# Variants of a nanobody against a Nocardia recombinase domain protein

A phenylalanine close to the target's N terminus was the most distinctive residue of this site, its ring surrounded by side chains from the nanobody's framework and all three CDRs. The target was a resolvase/invertase-type recombinase catalytic domain-containing protein from Nocardia, and the binder a 115-residue VHH. All structures and binding outcomes here were computed, not measured.

Target sequence: MRFRPTAIGYLRSDISGLRQAWDESQIRGLASRRGFDFAKMIVLDGRTGKPPLAALKSTITRISASAVFVPSTAHFDGDTVPPALLNVVAVITIDPDNTYPRSDADPRR

Starting nanobody: QLQLVESGGGLVQAGGSMRLSCAASRNIFFVLMGWHRQAPGKQRELVAKIEFYNIDYADSVKGRFTISRDNTKNTVYLQMNSLKVEDTAVYYCAATTLRSFEPYWGQGTQVTVSS

Predicted structure:
Amino acid sequence: MRFRPTAIGYLRSDISGLRQAWDESQIRGLASRRGFDFAKMIVLDGRTGKPPLAALKSTITRISASAVFVPSTAHFDGDTVPPALLNVVAVITIDPDNTYPRSDADPRR
Amino acid sequence: QLQLVESGGGLVQAGGSMRLSCAASRNIFFVLMGWHRQAPGKQRELVAKIEFYNIDYADSVKGRFTISRDNTKNTVYLQMNSLKVEDTAVYYCAATTLRSFEPYWGQGTQVTVSS
């Protein structure tokens, strides 16, 4: 049992393109430098038509992740971090290095 | 500067209960909070942690200890039931933020369980 917060990574392969390996490396590197245990990289192809938010929220819940690391907001529809995602987790971008804090502190307790 | 302040420790009879509190000095977003303890002559050990909805306990305290948090008070609690003499230790609160690789630590609170 380790005392480090849990992170996942997320990217759209259709956005990263040829930079995907670089983007994954940057995500893992920043998570490590910020003291996170990195649990999983999620790679989705935006051309599949499946909503990436549902897949992210399912994984976040299953893993109990505290943060999602992404290369940039371009990996979200509308170039904007979805408010519904921030209800459950913080989002951290790589370039620019920005933190979008979790908007819902604790709905129960 | 962020400070964590533990309280609620003291003397309790074996089989008894006690609740520790850890209050943050500032309103700040924490990603992970937990309790560690150090008994005389032993290394500090992680007892319980809470990260979002993920709660985990050391095997030695499972079923007896419960961690919880109150975000409106920036406080985490450790409810200790069915206390044993072996639970005697200094209990330390710890927390991490998105900006820190190293946890912040409190000064500790003594818990003494008498037979």

Numbering runs sequentially along each chain and follows no antibody scheme. In the starting model, binder Leu32, His36, Leu46, Lys49, Ala94, Thr96 and Pro103 gathered around target Phe3. Binder Phe29 and Phe52 lay against target Arg102, while CDR3 reached target Arg33, Arg34 and Phe36. Each mutant was built on the best design so far, called the reference, and compared with it.

## 1. E51Y

In predicted binding, the E51Y mutant was essentially unchanged. Glu51 in CDR2 had rested against target Pro5 and Thr6, hydrogen bonding to Thr6 and Ser66. Tyrosine gave up those bonds and lay against target Ser64 and Ser66. The nanobody shifted, bringing its Phe30 onto target Val88 and its Tyr53 onto target Thr61, so new packing may have offset the lost polar contacts. The starting design remained the reference.

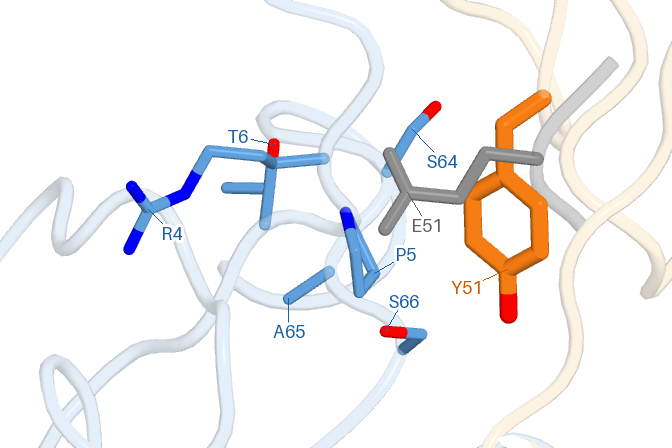
E51Y near target Pro5, Thr6, Ser64 and Ser66, with the old side chain gray, the new one orange and target residues blue. Here and below, any dashes link polar atoms that lie close in one sampled model; a bond that most other predictions lack is treated as absent in the text.

## 2. F52G

F52G seemed to enhance predicted affinity greatly. The CDR2 phenylalanine had leaned on target Arg102, whereas glycine only grazed target Ser64. The gains appeared in CDR1: binder Arg26 formed a salt bridge with target Asp104, and binder Asn27 and Phe30 made backbone hydrogen bonds to target Arg102 and Ser66, respectively. Removing the ring, or freeing the backbone, probably let the neighboring loop settle against the target. F52G was carried forward.

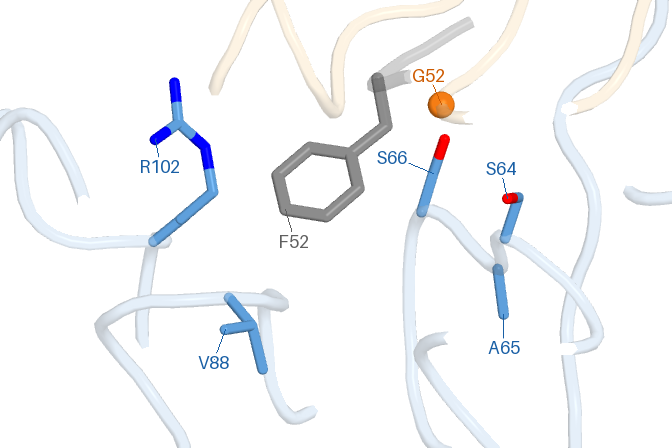
F52G with target Ser64, Ser66, Val88 and Arg102.

## 3. L98A

Compared with the reference, the binder carrying L98A showed a loss of predicted affinity. Leu98 in CDR3 had no consistent target partner in this reference, and alanine found one in Ile92. However, binder Phe101 left target Pro5 and Phe36 for Arg34, and binder Arg99 lost its hydrogen bond to the backbone of target Thr99. That rearrangement apparently cost more than was recovered, even with binder Thr96 now against target Phe3. Leucine stayed.

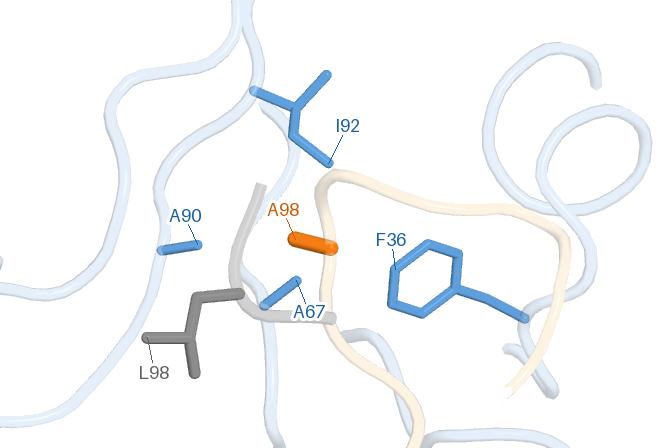
L98A with target Phe36, Ala67, Ala90 and Ile92, the old binder superimposed on the new pose.

## 4. Y53T

After Y53T, the binder was predicted to hold the target about as tightly as the reference did. Tyr53 in CDR2 had covered target Thr61 and bonded through its backbone to Ser64; the smaller threonine offered a hydrogen bond to Ser64. The pose moved, and CDR1 traded the polar contacts gained with F52G for packing of Phe29 against target Ala105 and Val31 against target Pro5 and Ser66. The trade appeared even, and Y53T was not kept.

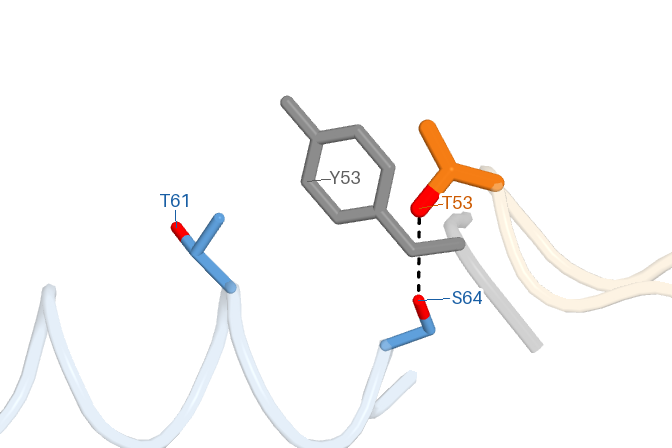
Y53T beside target Thr61 and Ser64.

## 5. P103T

Relative to the reference, P103T strengthened the modelled association. Pro103, late in CDR3, no longer made steady contact with the target in the F52G background, and threonine restored packing against target Phe3. Binder Val31 also met target Ser66, and binder Leu98 met target Arg102, although the CDR1 polar contacts gained with F52G were lost. Releasing proline's backbone constraint may have helped CDR3 fit around the target's ring. The reference became F52G+P103T.

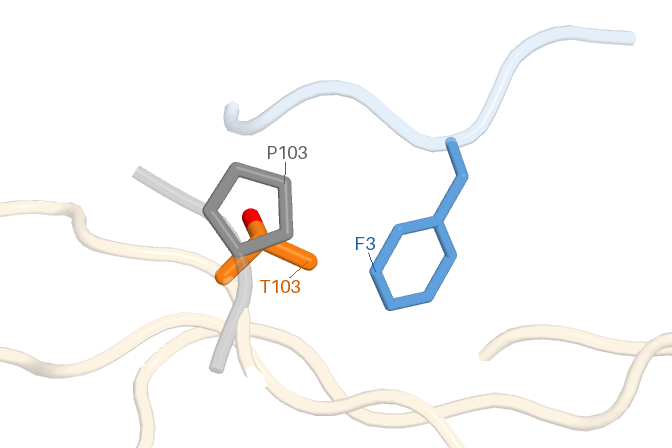
P103T beside target Phe3.

## 6. V31P

With V31P introduced, the computed verdict for binding was impairment. Valine and proline both sat against target Ser66, and binder Phe29 even gained contact with target Arg102, so the contacts did not explain the loss. Proline lacks an amide hydrogen and restricts the backbone, which may have suited this part of CDR1 poorly. Valine was retained.

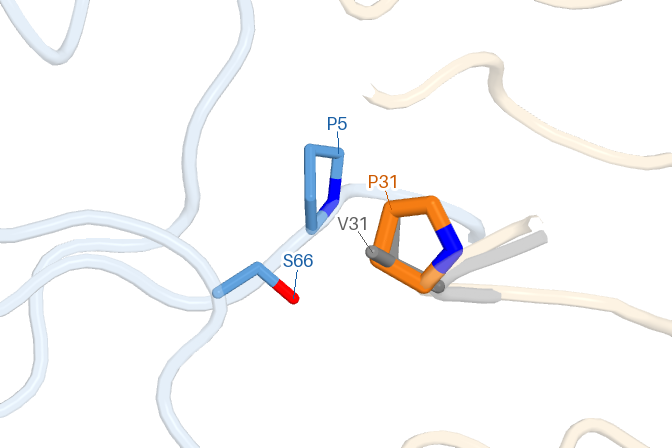
V31P with target Pro5 and Ser66.

## 7. A94V

Binding-wise, the A94V mutant was predicted to be severely impaired. Ala94, at the base of CDR3, touched target Phe3 directly. Valine did too, but binder Thr103 lost its contact with the same ring. I would infer that the space around Phe3 accommodated a methyl group and that a branched side chain crowded it. The reference kept alanine.

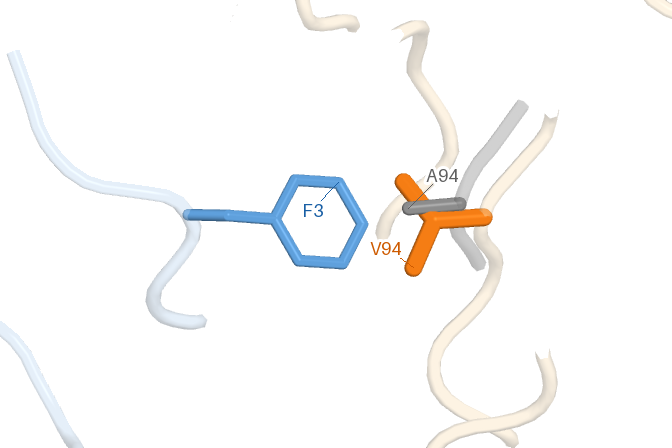
A94V beside target Phe3.

## 8. L98A

L98A, now made on F52G+P103T, appeared to enhance computed affinity. Here Leu98 lay against target Arg102; alanine preserved that contact and added target Ala105. Binder Phe29 also settled onto both residues and formed a main-chain hydrogen bond with the Ala105 backbone.

The same mutation had been unfavorable in mutant 3, where binder Phe101 was displaced. The two backgrounds differed only by P103T, which presumably repositioned CDR3 so that a shorter side chain let the target's C-terminal loop approach. The reference became F52G+P103T+L98A.

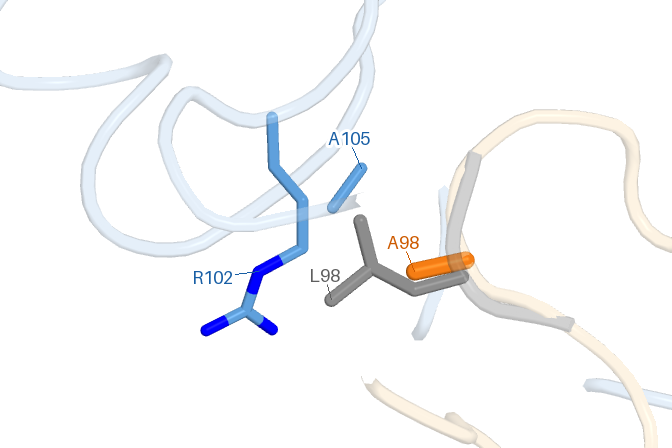
L98A with target Arg102 and Ala105.

## 9. R99S

Against the new reference, the binder carrying R99S showed no real change in predicted affinity. Arg99 in CDR3 had formed a salt bridge with target Asp106, while serine merely brushed target Pro101 and Ala105. The ion pair apparently contributed little, as often happens when water competes for both charges. R99S was not adopted.

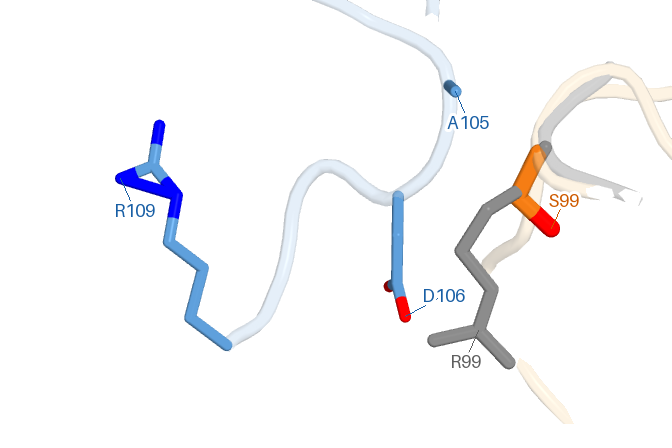
R99S with target Ala105, Asp106 and Arg109.

## 10. G34W

After G34W, the binder was expected to hold the target far more loosely than the reference did. Gly34, at the end of CDR1, had been just within reach of target Phe3. The tryptophan mutant could not be placed reliably on the target, leaving no new contacts to interpret. Most likely the indole occupied room that the target's ring needed. Glycine stayed.

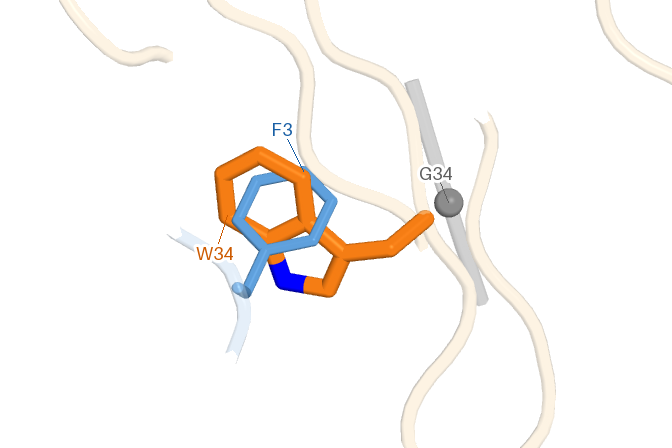
G34W beside target Phe3, the mutant superimposed on the reference pose.

## 11. N27V

Relative to the reference, N27V did not appreciably alter the modelled association. Asn27 in CDR1 had only skimmed target Asp106 and Pro107, and valine skimmed Pro107 alone. The backbone hydrogen bond between binder Phe29 and target Ala105 disappeared without evident cost. This position seemed too peripheral for the change in polarity to matter, and the reference stood.

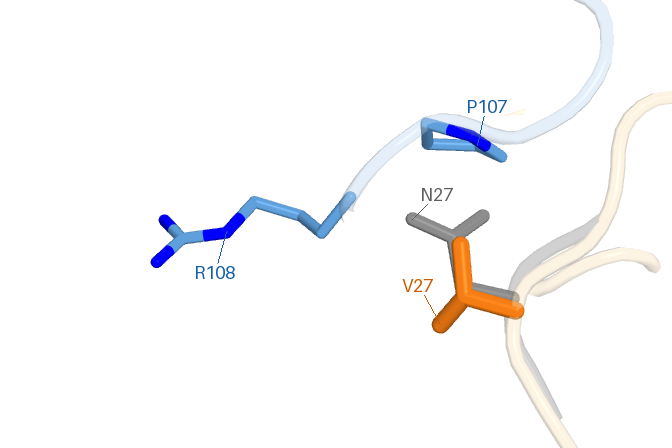
N27V near target Pro107 and Arg108.

## 12. F101N

For F101N, the predicted verdict was a large impairment of binding. Phe101 in CDR3 had nestled against target Phe36, Ser66 and Ala90, a mostly nonpolar patch well suited to an aromatic ring. With asparagine, no trustworthy pose emerged. A short polar amide presumably could neither cover that patch nor repay the cost of shedding its water. The mutation was dropped.

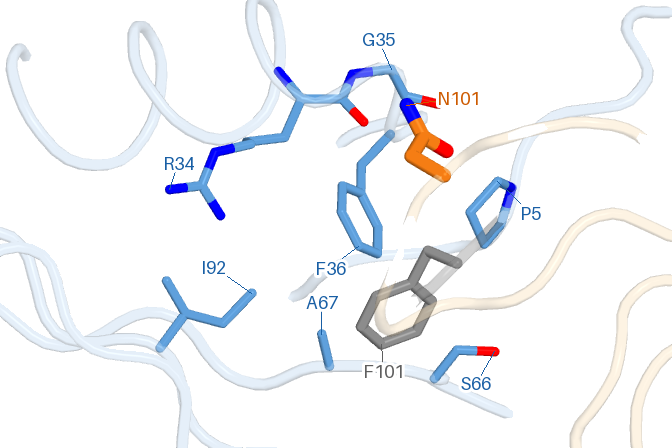
F101N with target Pro5, Phe36, Ser66, Ala67 and Ile92, the mutant superimposed on the reference pose.

## 13. I28W

In computed binding, the I28W mutant was about level with the reference. Ile28 in CDR1 had made glancing contact with target Ala105, Asp106 and Pro107. Tryptophan packed against Pro107, a common partner for aromatic rings, but the backbone bond from binder Phe29 to target Ala105 was lost. The effects may have cancelled, or both may have been small. Isoleucine was retained.

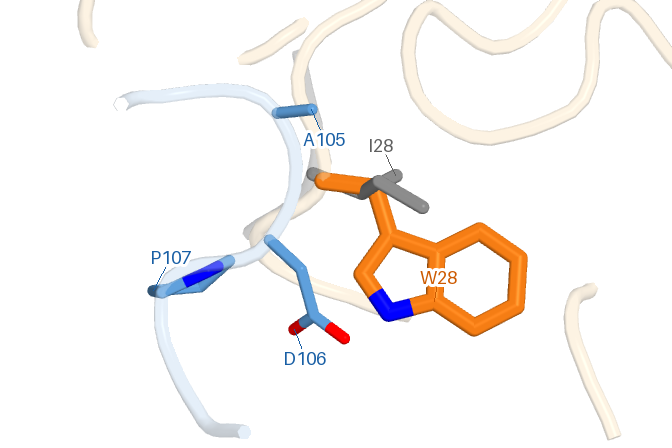
I28W with target Ala105, Asp106 and Pro107.

## 14. Y57K

Y57K seemed to leave predicted affinity intact. Tyrosine and lysine at this CDR2 position each scarcely reached target Met1, and contacts elsewhere held. Exchanging an aromatic ring for a positive charge probably mattered little because neither was closely engaged. The reference did not change.

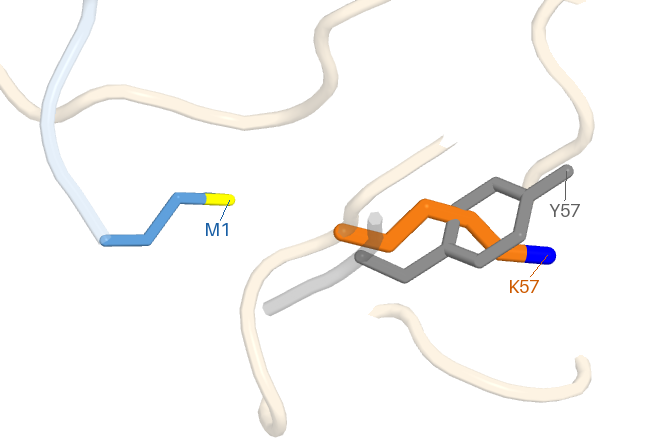
Y57K near target Met1.

## 15. F101L

Compared with the reference, the binder carrying F101L showed a large loss of modelled affinity. Leucine lay against target Arg34 instead of the Phe36, Ser66 and Ala90 patch. The pose shifted, and binder Phe29 lost its hold on target Arg102 and Ala105. New contacts from binder Phe30 to target Val88 and binder Ala98 to target Phe36 did not compensate. Together with F101N, this suggested that the patch needed the ring's size and flat shape as well as its hydrophobicity. Phenylalanine stayed.

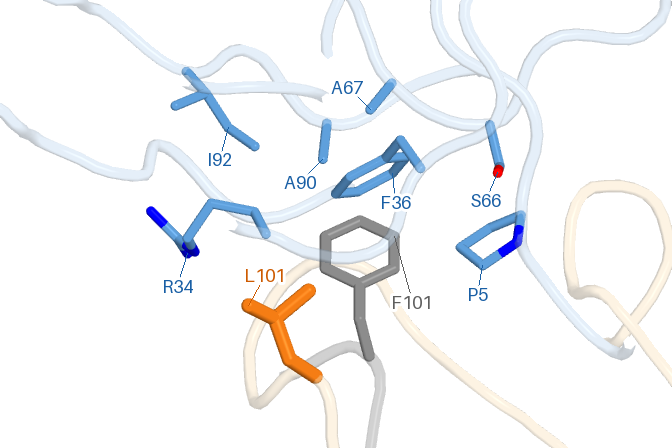
F101L with target Arg34, Phe36, Ser66 and Ala90.

## 16. R26N

After R26N, the binder was predicted to grip the target about as tightly as the reference did. Arg26 in CDR1 had formed a salt bridge with target Asp106, and asparagine found no lasting partner. As with R99S, one bridge to that aspartate appeared dispensable, perhaps because the other arginine remained. R26N was not carried forward.

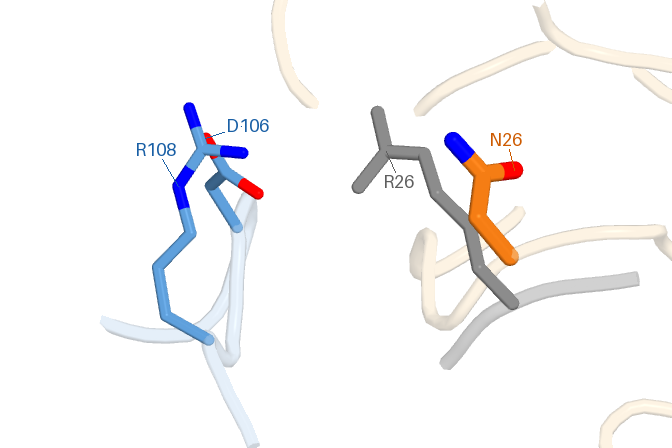
R26N near target Asp106 and Arg108.

## What this target wants from a binder

The best design overall was F52G+P103T+L98A, with a confidently modelled interface and far better predicted binding than the start.

Final nanobody: QLQLVESGGGLVQAGGSMRLSCAASRNIFFVLMGWHRQAPGKQRELVAKIEGYNIDYADSVKGRFTISRDNTKNTVYLQMNSLKVEDTAVYYCAATTARSFETYWGQGTQVTVSS

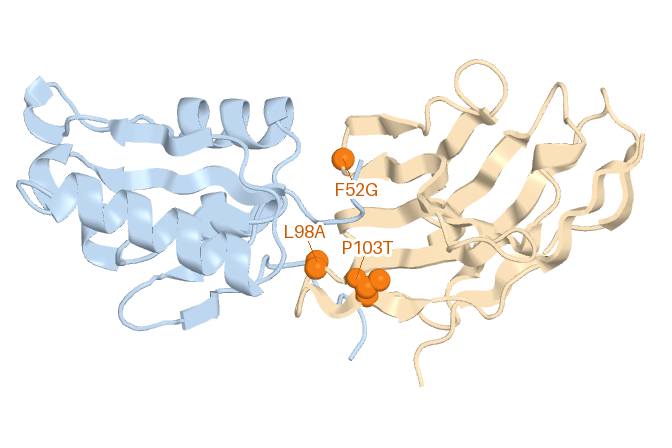
The final complex, with the target pale blue, the binder pale orange and side chains that differ from the start as orange spheres.

The predictions favored a close but uncrowded fit around target Phe3, provided by binder Leu32, His36, Leu46, Lys49, Ala94 and Thr103. The first four were never varied, so their role rested on contacts alone. Small residues were preferred at binder positions 34 and 94, and threonine over proline at 103. The other apparent anchor was binder Phe101 on target Phe36, Ser66 and Ala90, where neither leucine nor asparagine could replace the ring.

Near target Arg102 and Ala105, the predictions favored less bulk: glycine at binder position 52 and alanine at 98, the latter only once Thr103 was present. Binder positions 26, 27, 28, 51, 53, 57 and 99 each tolerated the one substitution tried, without gain. The changes to avoid, by these predictions, were added bulk beside target Phe3, proline at binder position 31, and loss of the aromatic ring at binder position 101.